# Side-chain edits to a minibinder against a Sulfolobus acidocaldarius alpha/beta hydrolase

The binder covers a mostly helical surface of an alpha/beta hydrolase from Sulfolobus acidocaldarius, where aromatic and aliphatic side chains lie among charged and polar ones. It is a 64-residue minibinder and meets this surface with two helices. Nothing here is measured: the structures and the outcomes are all computed predictions.

Target sequence: MEEENIKDPILVGHSLGSLIALEYSTKNNIDKLVLIGALYKAPKPDLYEKYVRIALNFGMRGLAEYRRSINQFPRTIERDERIWRDILGVYMENNPIGYKYSVEGLLKARDYSRDLDRIDVPTLIIYGSEDEYVQNATIFSKGLKKSKLSIIEGFGHFINFEAPELLNNELHNFLYSTT

Starting binder sequence: MTEEQRQRRRVARFNASMLRRLGYEVELINFDPDDLSFLVSKDGGPARELDYRELGEHFDSVLQ

Each mutant is made from, and compared with, the best design so far, called the parent sequence.

## The two binder helices

The first mutant is Q7H/F59Y/D60Y. In binder helix 1, Gln7 rests on target Ile70. In helix 2, Phe59 lies against target Phe58, while Asp60 forms a salt bridge with target Lys50 and a backbone hydrogen bond to target Arg53. The combination is predicted to weaken binding. No reliable pose emerges; losing the charge pair may contribute, but the three effects cannot be separated.

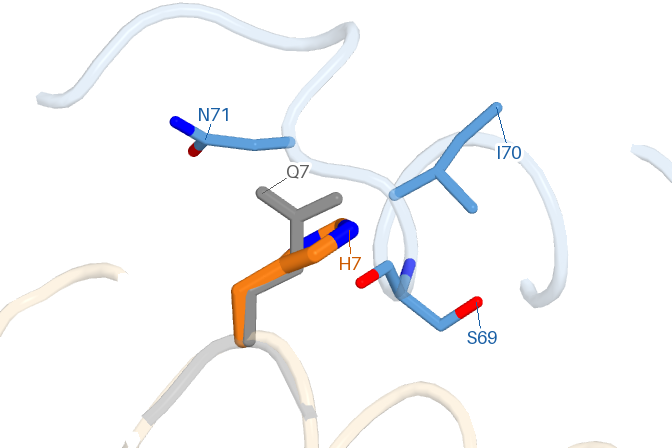
Q7H is overlaid on the parent pose, with the old side chain gray, the new one orange, and target Ser69, Ile70 and Asn71 blue. The close-ups each come from a single predicted structure, whose polar contacts are dashed; the text follows the consensus of the predictions, so the two can differ.

F14E replaces a helix 1 ring that lies against target Glu65 and Tyr66. This edit is predicted to weaken binding, and the binder can no longer be placed with confidence. Glutamate probably gives up aromatic packing while bringing a negative charge close to target Glu65.

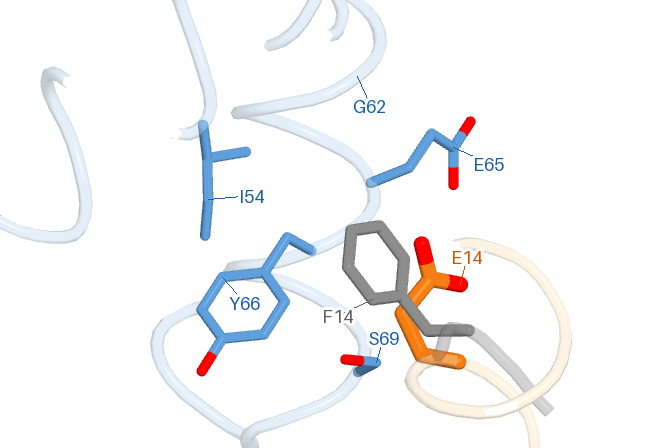
F14E is shown with target Gly62, Glu65 and Tyr66.

L63I alters the helix 2 leucine that touches target Arg53, Asn57 and Phe58. It is predicted to strengthen binding and enters the parent sequence. Isoleucine keeps those neighbors and adds a backbone hydrogen bond to target Asn57. Branching closer to the main chain may seat the end of the helix more favorably.

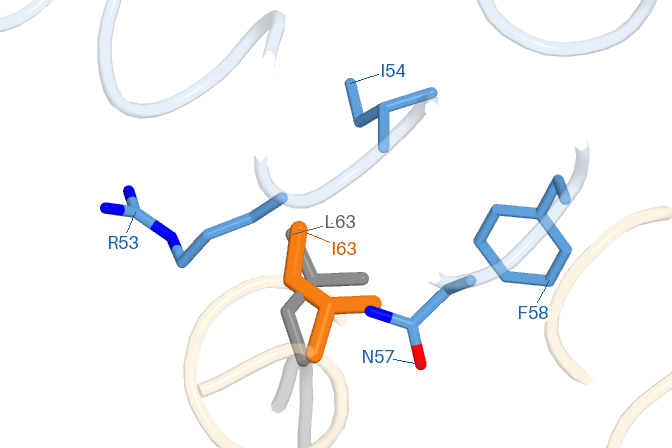
L63I is shown with target Arg53, Ile54, Asn57 and Phe58.

## Helix 1 along target Glu65 to Asn71

Q7M replaces a glutamine that, in the new parent sequence, touches target Ile70 and hydrogen-bonds to target Asn71. Predicted binding is about the same, so Gln7 stays. Methionine retains only the Ile70 contact, where its nonpolar surface may offset the lost hydrogen bond.

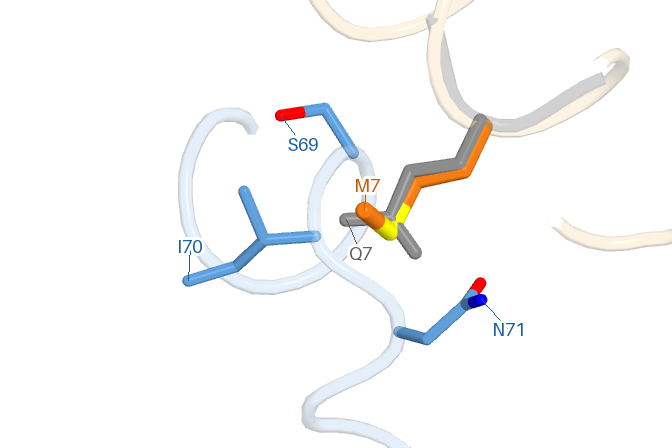
Q7M is shown with target Ser69, Ile70 and Asn71.

R10K changes an arginine that rests on target Ser69 and hydrogen-bonds to target Asn71. The edit is predicted to weaken binding. Lysine keeps the Ser69 contact and gains a salt bridge with target Glu78, and binder Gln7 now lies against target Asn71. These gains apparently fail to replace arginine's broad guanidinium group and its hydrogen bond.

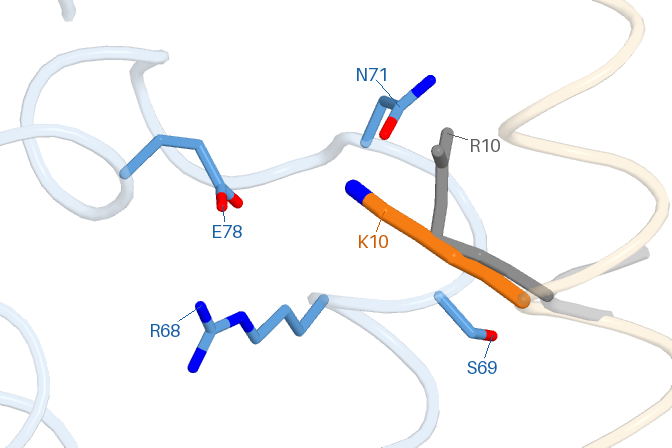
R10K is shown with target Ser69, Asn71 and Glu78.

F14Y adds a hydroxyl to the ring lying against target Glu65 and Tyr66. The prediction is essentially unchanged, and the parent sequence stays as it is. Tyrosine preserves the packing and hydrogen-bonds to the backbone of target Gly62. That bond may only repay the cost of taking the hydroxyl out of water.

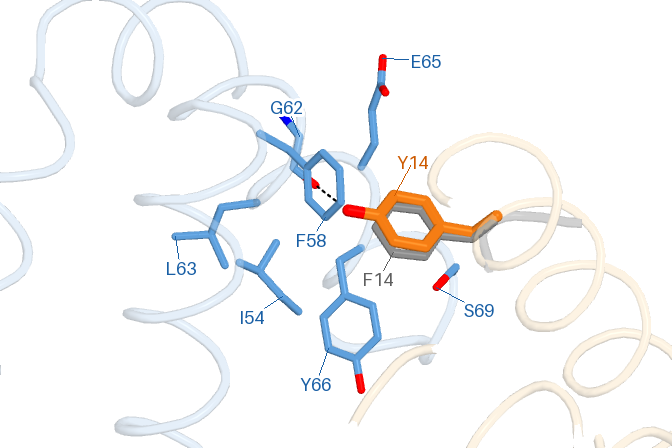
F14Y is shown with target Gly62, Glu65 and Tyr66.

## Target Lys50, Phe58 and the flanking contacts

D60N neutralizes the helix 2 aspartate paired with target Lys50. It is predicted to weaken binding. Asparagine still reaches the lysine, but through a hydrogen bond in place of the salt bridge. Since the two side chains are similar in size, the charge is probably what matters.

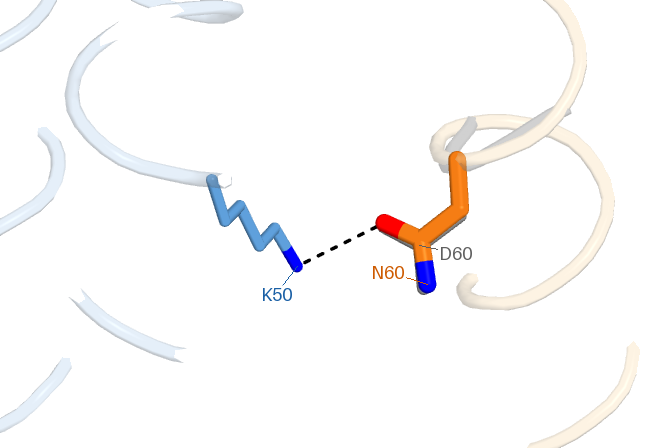
D60N is shown with target Lys50.

F14L/I63V/Q64D edits three binder sites. Phe14 contacts target Glu65 and Tyr66, Ile63 contacts target Arg53, Asn57 and Phe58, and the terminal Gln64 only grazes target Arg53. The mutant is predicted to weaken binding greatly and yields no dependable pose. Shrinking two hydrophobic side chains may loosen both helices, although the added acid could also contribute.

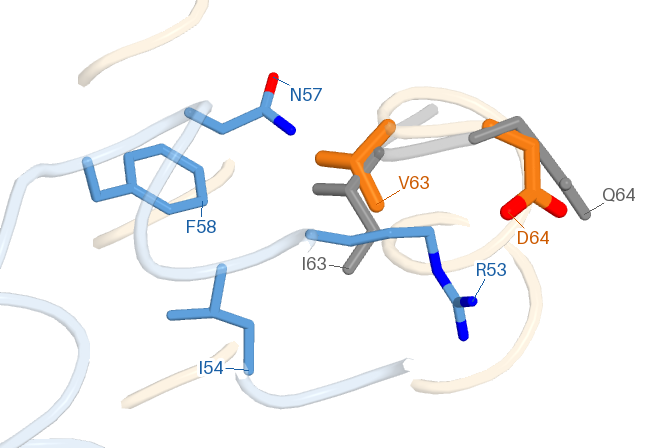
I63V/Q64D is overlaid on the parent pose beside target Arg53, Asn57 and Phe58.

R10Y/M18E/R21K lies within binder helix 1, where Arg10 meets target Ser69 and Asn71, and Met18 and Arg21 both touch target Phe58. Together the edits are predicted to weaken binding sharply, leaving the binder's placement uncertain. A carboxylate against the target's Phe58 ring is one plausible cost, but it is not tested alone.

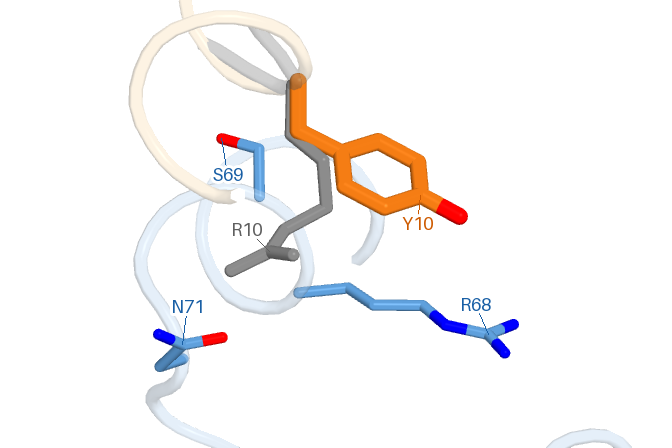
R10Y is overlaid on the parent pose beside target Arg68, Ser69 and Asn71.

R21D changes only the binder arginine that leans on target Phe58. This mutant is predicted to weaken binding. Aspartate makes no lasting contact with the target, probably because it is too short to reach the ring; the reversed charge may matter too.

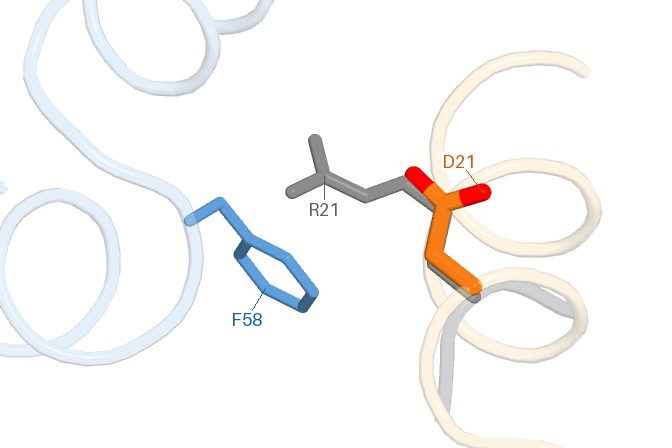
R21D is shown with target Phe58.

## The length of helix 1

E3R/V11A/L22G spans the helix: binder Glu3 hydrogen-bonds to target Asn71, Val11 touches target Ser69, and Leu22 touches target Phe58. The set is predicted to weaken binding severely, and no trustworthy pose results. Charge reversal, reduced packing and glycine's low helix propensity are all possible causes.

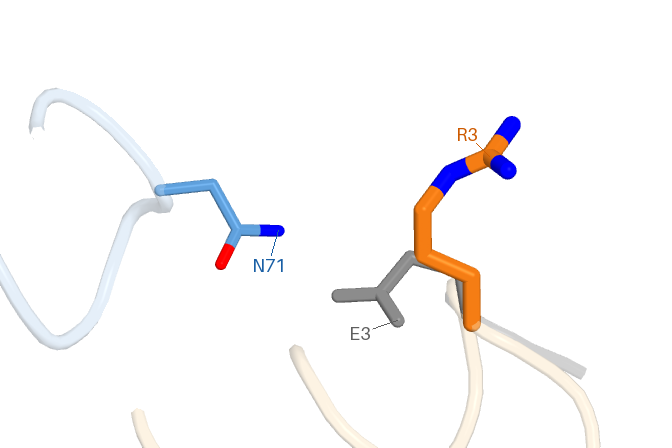
E3R is overlaid on the parent pose beside target Asn71.

S17R replaces a binder serine that has no persistent partner on the target. The edit is predicted to strengthen binding and is carried forward. Arginine forms a salt bridge with target Glu65, suggesting that a long, positive side chain can engage an acid beyond serine's reach.

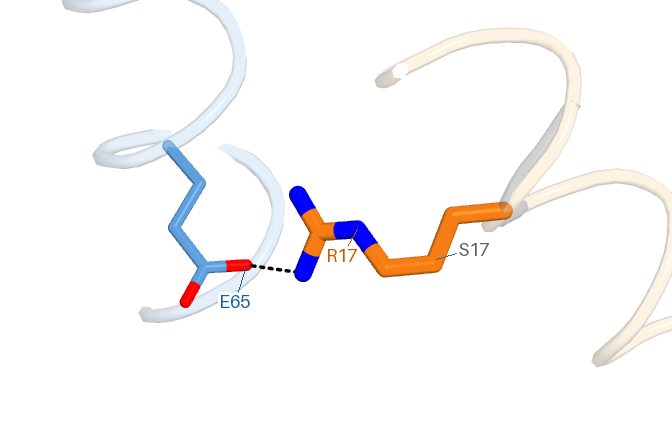
S17R is shown with target Glu65.

Q7M is now made in the parent sequence carrying Arg17, where binder Gln7 touches only target Ile70. Predicted binding again holds level, and the edit is not kept. Methionine makes the same contact, so extra hydrophobicity seems to offer little here.

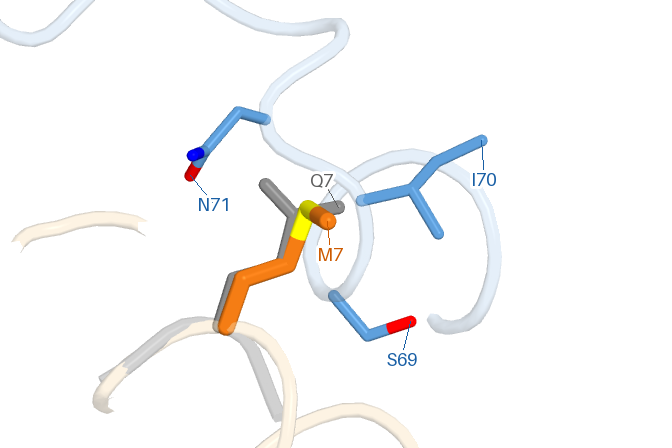
Q7M is shown beside target Ser69, Ile70 and Asn71.

In R10H/V11A/R17D, the first two binder residues lie against target Ser69, with Arg10 also hydrogen-bonding to its backbone, and the third pairs with target Glu65. The mutant is predicted to weaken binding by a wide margin. Its pose is unresolved, but Asp17 would be expected to repel target Glu65, and the smaller residues may cover Ser69 less well. No single edit can be assigned the loss.

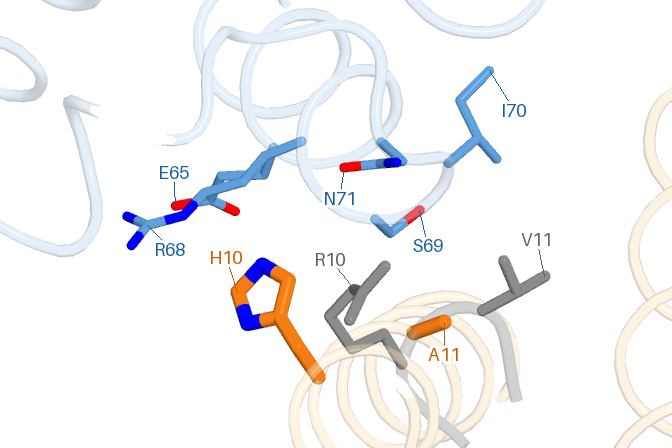
R10H/V11A is shown with target Glu65, Ser69, Ile70 and Asn71.

## A binder loop and positions on both helices

F31A removes a ring from a binder loop that makes no regular contact with the target. Predicted binding scarcely differs, and Phe31 is retained. Alanine also has no steady partner, consistent with a position outside the interface.

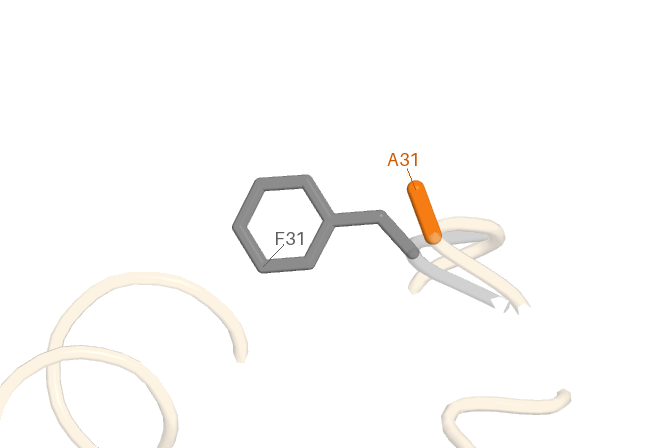
F31A is shown with no target residue near enough to draw.

F59E replaces the helix 2 ring that now lies against target Ile54 and Phe58. This single edit is predicted to weaken binding greatly. The binder has no well-defined pose, probably because a charged group is a poor substitute for an aromatic ring on this nonpolar patch.

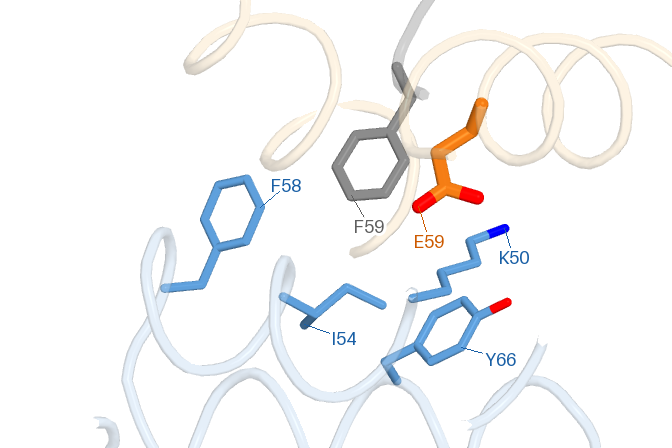
F59E is shown with target Lys50, Ile54, Phe58 and Tyr66.

Q7K puts a positive charge where binder Gln7 touches target Ile70. Binding is predicted to stay about the same, so the parent sequence is unchanged. Lysine keeps the contact, as methionine does, suggesting that several long, flexible side chains serve equally well.

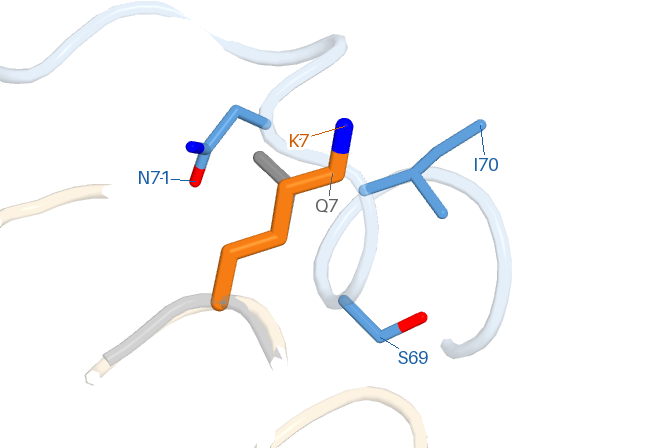
Q7K is shown with target Ser69, Ile70 and Asn71.

F14Y/N15E/V62A changes the binder ring on target Glu65 and Tyr66, along with Asn15 in helix 1 and Val62 in helix 2, neither of which has a steady target contact. The combination is predicted to strengthen binding greatly and becomes the parent sequence. Tyr14 keeps its packing and hydrogen-bonds to the backbone of target Gly62, while binder Phe59 gains contact with target Lys50. Glu15 and Ala62 acquire no lasting partners. Because F14Y alone makes the same bond without benefit in an earlier parent sequence, the contacts do not explain the size of the gain. Changes in helix stability or positioning are possible.

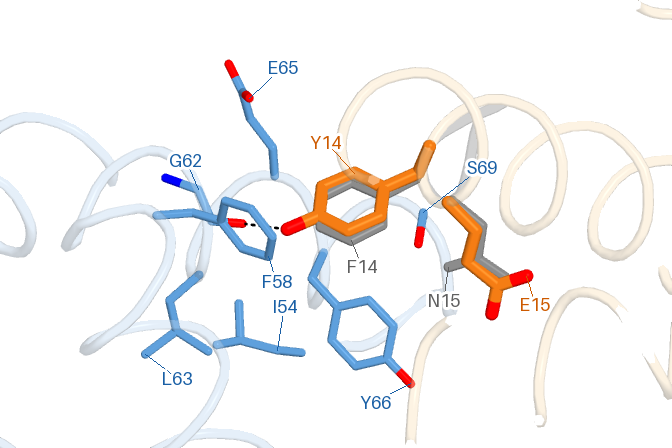
F14Y/N15E is shown with target Phe58, Gly62, Glu65 and Tyr66.

## The whole interface

The best design carries F14Y/N15E/S17R/V62A/L63I. It is predicted to bind far more strongly than the starting design, and its interface is modelled with confidence.

Final binder sequence: MTEEQRQRRRVARYEARMLRRLGYEVELINFDPDDLSFLVSKDGGPARELDYRELGEHFDSAIQ

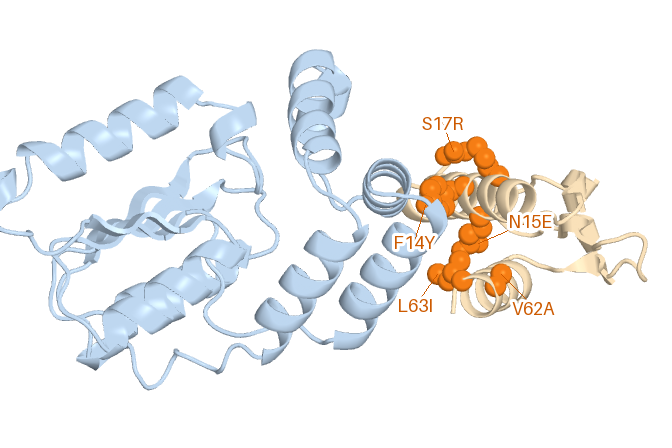
The final complex is shown with the target pale blue, the binder pale orange, and side chains that differ from the start as orange spheres.

The predictions favor hydrophobic cover for target Phe58, supplied by binder Met18, Leu22, Phe59 and Ile63. Phe59 also covers target Ile54, and isoleucine is preferred to leucine at binder position 63. Binder position 14 favors an aromatic ring against target Glu65 and Tyr66, with the best result coming from tyrosine together with Glu15 and Ala62.

Around these contacts, the predictions favor binder Arg17 opposite target Glu65, binder Asp60 opposite target Lys50, and arginine over lysine at binder position 10, beside target Ser69 and Asn71. Arginine also outperforms aspartate at binder position 21, although it is not among the final contacts. Binder position 7 accepts glutamine, methionine or lysine, and position 31 tolerates alanine. The changes to avoid, on these predictions, are acids at binder positions 14, 21 and 59, loss of the charge at position 60, and combinations that shorten several packing side chains at once.